# A minibinder against the ribonuclease P protein component

The binder covered a patch of β-sheet on the ribonuclease P protein component from Candidatus Levybacteria, together with a loop near the target's N-terminus and the start of a helix. The strands offered isoleucine side chains bordered by mostly basic residues. All structures and binding effects described here were computed, not measured.

Target sequence: MLKKKYRLVGHSLGAKRKVEDALFILRISNNKQKDSRFGFIVSKSIDKRAVVRNRVKRVFRSLIEERIAGIKPGKDFSFIIKRKAIEADRNELSRSLISVLRKEEVLNEKTNS

Starting binder: HRFAFIRRMSREERKRFLYRLVDVYFELQFERERVPKGSAASRRLNEMIAEVEEVIDRVSALQ

Predicted complex (target, then binder):
Amino acid sequence: MLKKKYRLVGHSLGAKRKVEDALFILRISNNKQKDSRFGFIVSKSIDKRAVVRNRVKRVFRSLIEERIAGIKPGKDFSFIIKRKAIEADRNELSRSLISVLRKEEVLNEKTNS
Amino acid sequence: HRFAFIRRMSREERKRFLYRLVDVYFELQFERERVPKGSAASRRLNEMIAEVEEVIDRVSALQ
Repeated sequence: MLKKKYRLVGHSLGAKRKVEDALFILRISNNKQKDSRFGFIVSKSIDKRAVVRNRVKRVFRSLIEERIAGIKPGKDFSFIIKRKAIEADRNELSRSLISVLRKEEVLNEKTNS
Repeated sequence: HRFAFIRRMSREERKRFLYRLVDVYFELQFERERVPKGSAASRRLNEMIAEVEEVIDRVSALQ
């Protein structure tokens, strides 16, 4: 479960980058805090059932949890989930997430780059 | 209808509006965390959050 300190709340200052993917829209900005923060919105227009919407959020949070040490700190990530994400399996979601994070250069530079 | 103005927006205007709504949503979440649960302030913020969610749904349905 993604720790509360990594959950996006409040106002993001600074320029926001927008990335459109087939499964979500991602907006990235710098924050004034140590830890990066992640927020997820799943509209009821995509699925009326709160159980379904919450399940998709949990999958995304889990995927972020797996990679939190490898994501650059000090950034706010806002995900607007698209309908196709409801239909995607975990591997498809993971591949899209990693691809976008890599392309946007928000993954840490490690000794084994 | 009270949301008719959304239909009059261009696709790009609706996208920008959606982004601002999402920002407001997270700001309201922050304010709610700073007030006691069950307080009048908390109930008012819950209502505001629900309203913002409604508008997000309306904009998203047109995308």

At the outset, the binder's second helix laid L18, Y19, V22, Y25 and F26 across the sheet, around target I41 and I80. Binder D23 formed salt bridges with target K16 and R27, while D57, on the third helix, reached target S43 and K44.

## The second helix, from loop to sheet

Within the binder, the F30->G swap greatly increased predicted affinity for the target. F30 had rested against target loop residues V9 and G10, which glycine only grazed. Binder E33 gained contact with target V9, and binder E27 lost its packing against target G10. Removing the ring may have let the helix settle more comfortably beside the loop. This variant became the working design.

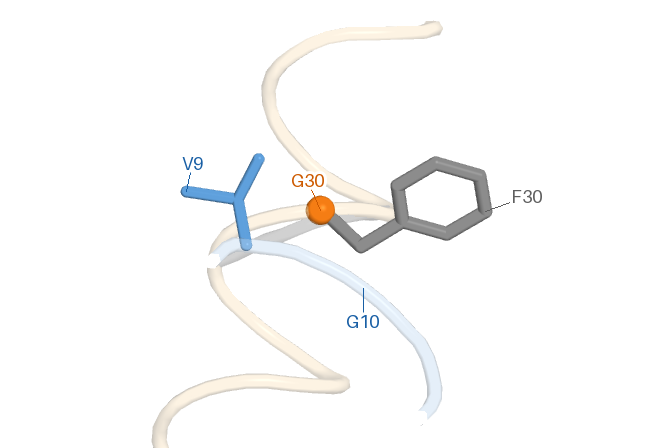
F30->G is shown beside target V9 and G10, with the old side chain gray, the new residue orange and target residues blue. Each close-up shows one of several predicted models, with close polar atoms joined by dashes; some don't hold up in repeat predictions, and the text doesn't count them.

The Y19->F variant was computed to be roughly affinity-neutral. Either ring lay against target K18, I25, R27 and I80, and the backbone hydrogen bond to R27 persisted. The tyrosine hydroxyl therefore seemed to contribute little. The swap was not kept.

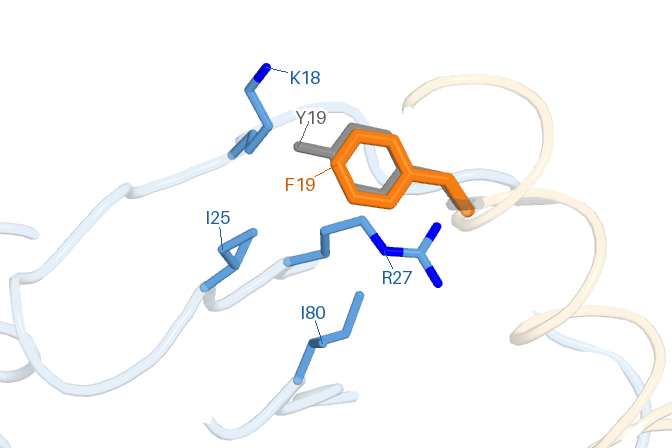
Y19->F is shown among target K18, I25, R27 and I80.

With Y19->F and Q29->L together, the binder was predicted to hold the target more avidly. F19 again reproduced the tyrosine's contacts, while L29 packed against target V9, which glutamine had only brushed. Since Y19->F alone had been neutral, the gain probably came from placing leucine against a nonpolar valine, although Q29->L was not tried separately. Both swaps entered the working design.

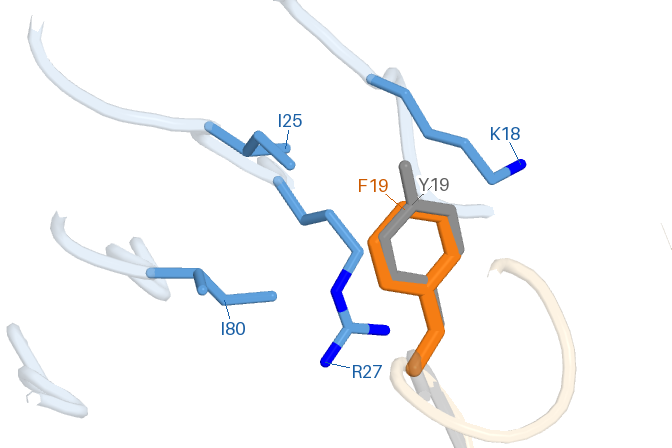
The Y19->F swap of this pair is shown with target K18, I25, R27 and I80.

Combining F19->M and F26->M sharply decreased predicted affinity, and no reliable bound arrangement emerged. Besides F19's contacts on the sheet, the pair put at risk F26's packing against target L8, G39 and I41 and its backbone hydrogen bond with target G10. Flexible methionines may have been poor substitutes for flat, rigid rings, but neither swap could be blamed individually.

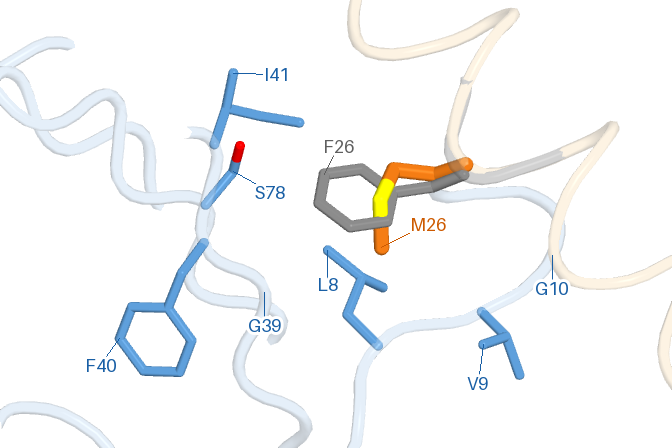
F26->M is laid onto the earlier pose, with target L8, V9, G10, G39, F40, I41 and S78.

## The binder's N-terminus

H1->N was an essentially neutral change in the modelled complex and was not adopted. Neither residue made lasting contact with the target, consistent with a position outside the interface. Elsewhere, binder K15 came near the like charge of target K18.

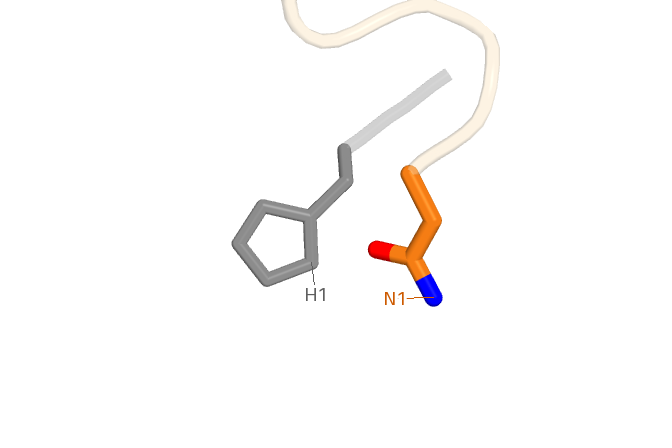
H1->N is shown with no target residue near enough to draw.

## The sheet and the start of the target helix

With F26->V, the binder was expected to bind less avidly. It adopted a different pose, in which V26 met target S43 and I46 instead of the ring's partners L8, G39 and I41. The backbone bond to target G10 also disappeared. Valine was probably too short to fill the original site.

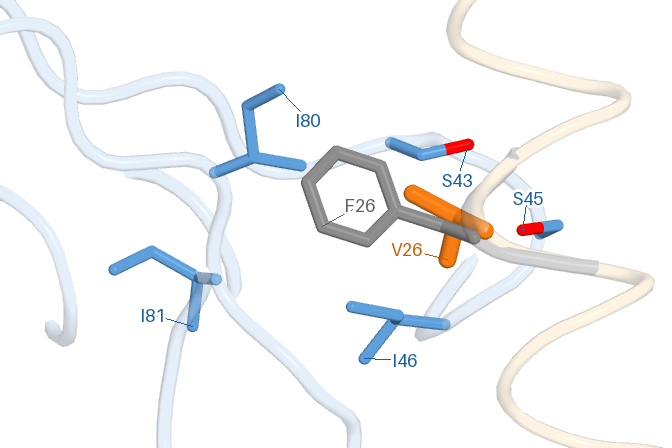
F26->V is shown with the old binder laid onto the new pose, near target S43, S45, I46, I80 and I81.

The paired swaps F26->Q and S60->M greatly lowered computed affinity. The binder could not be placed with confidence, so the new contacts were unknown. Binder S60 had only skimmed target S43 and S45. Replacing the hydrophobic ring with a polar amide was a plausible cause, in keeping with the other losses of F26, though the pair did not isolate it.

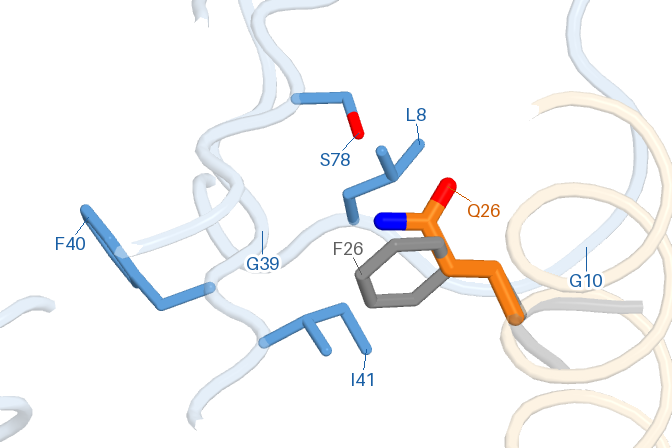
F26->Q is laid onto the earlier pose, with target L8, G10, G39, F40, I41 and S78.

On the third helix, D57->V was predicted to be about neutral for affinity. Aspartate had hydrogen-bonded to target S43 and the backbone of K44; valine instead lay against target S45 and I46 in a different pose. Nonpolar contact may have offset the lost bonds. The working design retained D57.

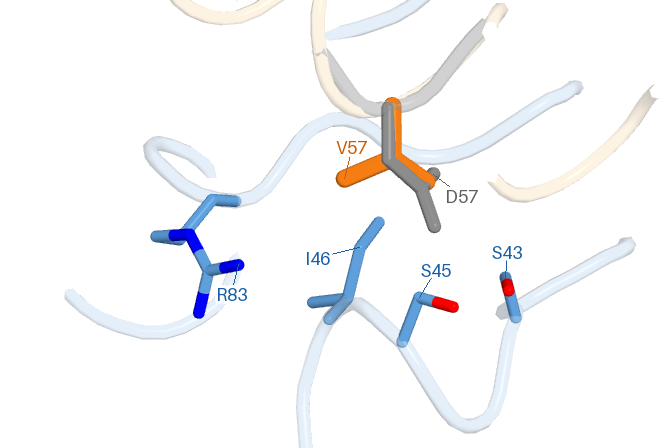
D57->V is shown with the old binder laid onto the new pose, near target S43, S45, I46 and R83.

With V22->I and A61->V, modelled binding was far weaker. I22 kept valine's partners, target I41 and I80, but binder F19 lost contact with I80, while binder F26 gained target S78. Binder position 61 lost its faint touch on target S45. Extra bulk at 22 may have disturbed neighbouring packing, although an effect of A61->V could not be excluded.

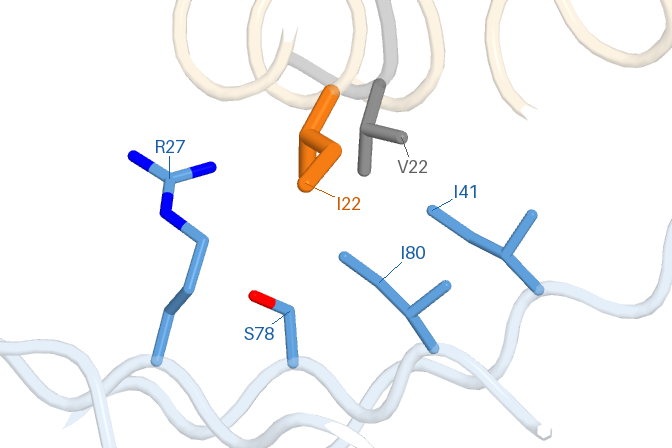
V22->I is shown with target R27, I41, S78 and I80.

## The polar borders

The K15->E swap, on the second helix, increased the binder's predicted affinity. Lysine had made only glancing contact with target E20, whereas glutamate formed a salt bridge with target K18. That attraction apparently outweighed the cost of sitting near the negative charge of E20. The swap joined the working design.

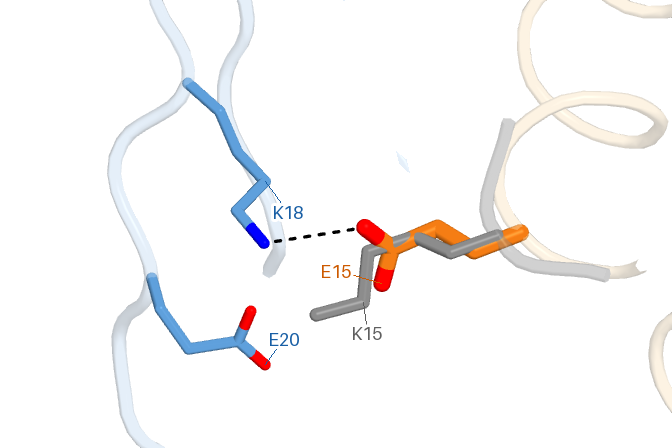
K15->E is shown beside target K18 and E20.

D57->K was computed to be an affinity-reducing change. The bonds to target S43 and K44 gave way to another pose, with lysine against target S45 and I46 and hydrogen-bonded to the S45 backbone. Because valine had also changed the pose without a penalty, losing aspartate's bonds seemed an incomplete explanation. A long, positive side chain may have suited this basic region poorly.

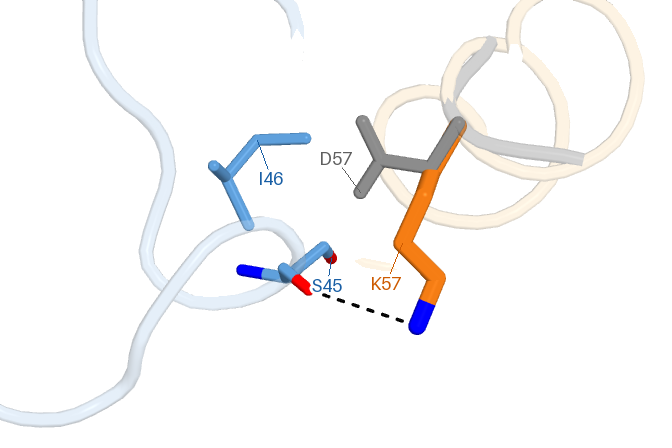
D57->K is shown with the old binder laid onto the new pose, beside target S45 and I46.

With E27->M, the binder was expected to bind much as before. Methionine still leaned on target H11 but lacked glutamate's hydrogen bond to it. That bond was perhaps worth little, or was balanced by nonpolar contact with the histidine ring. E27 stayed in the working design.

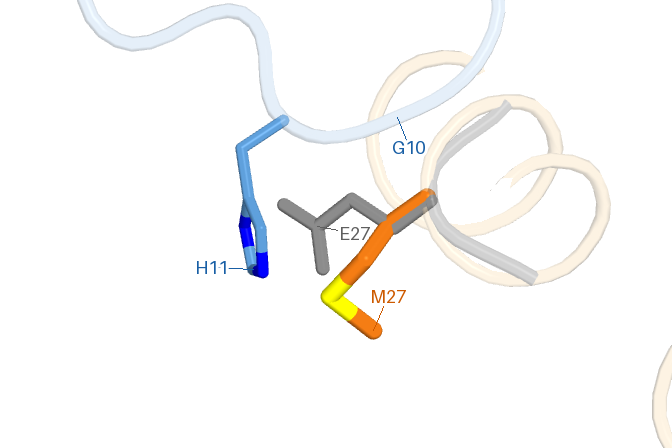
E27->M is shown beside target G10 and H11.

## Packing across the two helices

Within the binder, Y25->W decreased predicted affinity. Tryptophan still met target I41, and binder I56 now packed there too, but binder F26 lost its contact with that residue. The larger ring may have crowded F26 away from part of its site.

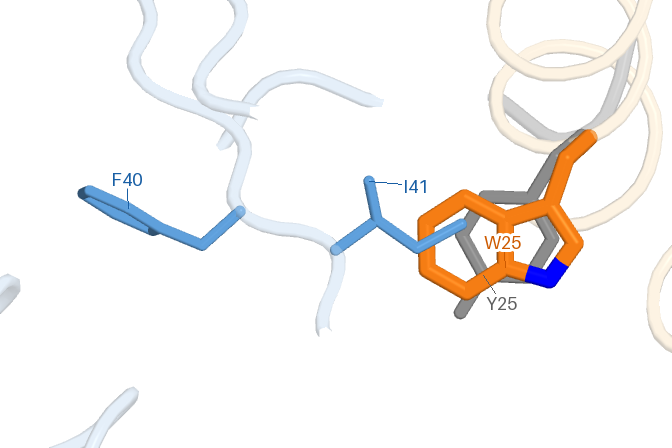
Y25->W is shown with target F40 and I41.

The variant carrying E27->N and A61->N was strongly affinity-reducing in the prediction. N27 touched target G10 and bonded to the backbone of H11, giving up glutamate's packing on H11, while N61 found no steady partner. Binder F19 lost target I25 and I80. Binder V22, E53 and I56 gained contacts with target R27, S43 and I41, respectively. Those gains may not have repaid the lost hydrophobic packing, but the two swaps' effects could not be separated.

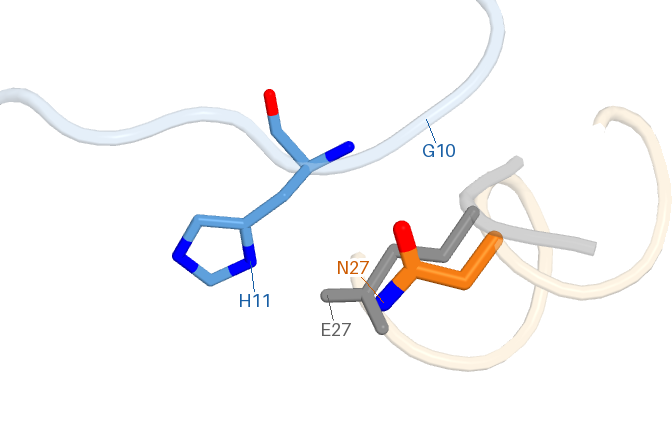
E27->N is shown beside target G10 and H11.

With V22->L and D57->E, the binder was predicted to bind far less avidly. The pose shifted: L22 met target R27 instead of I41 and I80, and binder F19 lost target K18 and I25. E57 lay against target S43 and I46 and hydrogen-bonded to S45. Binder E15 gained a salt bridge with target R27, while binder R11 approached the like charge of target K18. Either longer side chain could have pushed the helices out of register with the sheet.

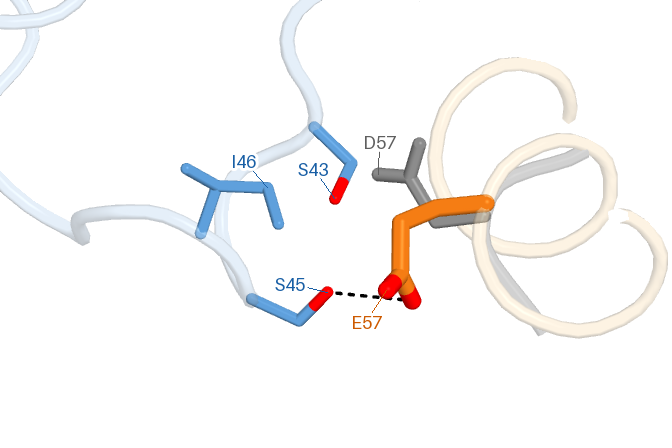
D57->E is shown with the old binder laid onto the new pose, near target S43, S45 and I46.

Together, F19->Y and I56->V greatly decreased computed affinity and left no trustworthy bound pose. The earlier contacts did not explain this: tyrosine had previously matched phenylalanine at position 19, and binder I56 had only grazed target I41 and S43. I56 might have supported the binder's own fold, or the swaps might have been harmful only in combination.

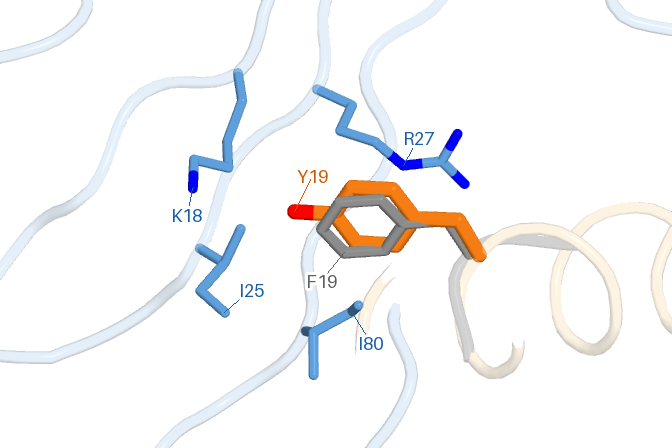
F19->Y is laid onto the earlier pose, with target K18, I25, R27 and I80.

## The whole interface

The best design carried K15->E, Y19->F, Q29->L and F30->G. Its interface was confidently modelled, and its predicted binding was far better than that of the starting binder.

Final binder: HRFAFIRRMSREERERFLFRLVDVYFELLGERERVPKGSAASRRLNEMIAEVEEVIDRVSALQ

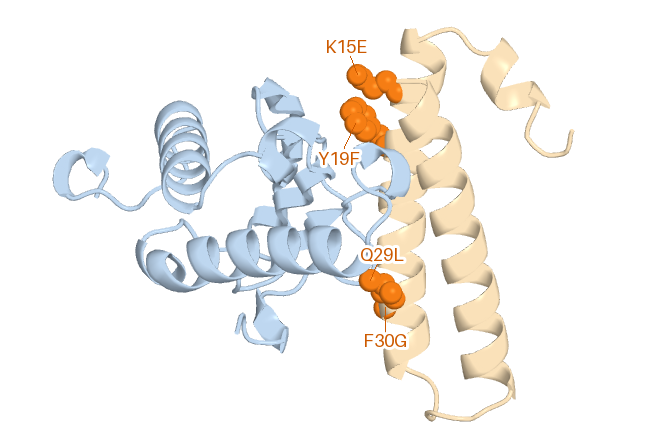
The final complex is shown with the target pale blue, the binder pale orange and side chains that differ from the start as orange spheres.

The predictions favored a closely fitted hydrophobic face over target I41 and I80, built from binder L18, an aromatic ring at 19, V22, Y25 and F26. Beside target V9, they favored leucine at binder position 29 and glycine over phenylalanine at 30. Acidic binder residues at 15 and 23 complemented target K18, K16 and R27. Binder position 27 accepted glutamate or methionine, and 57 accepted aspartate or, in another pose, valine.

They disfavored shrinking binder F26 to valine, enlarging Y25 to tryptophan and placing lysine at 57. Every variant that removed the ring at 26 fared worse. So did those that enlarged V22, shortened I56 or replaced S60 or A61, although those cautions rested on paired swaps alone.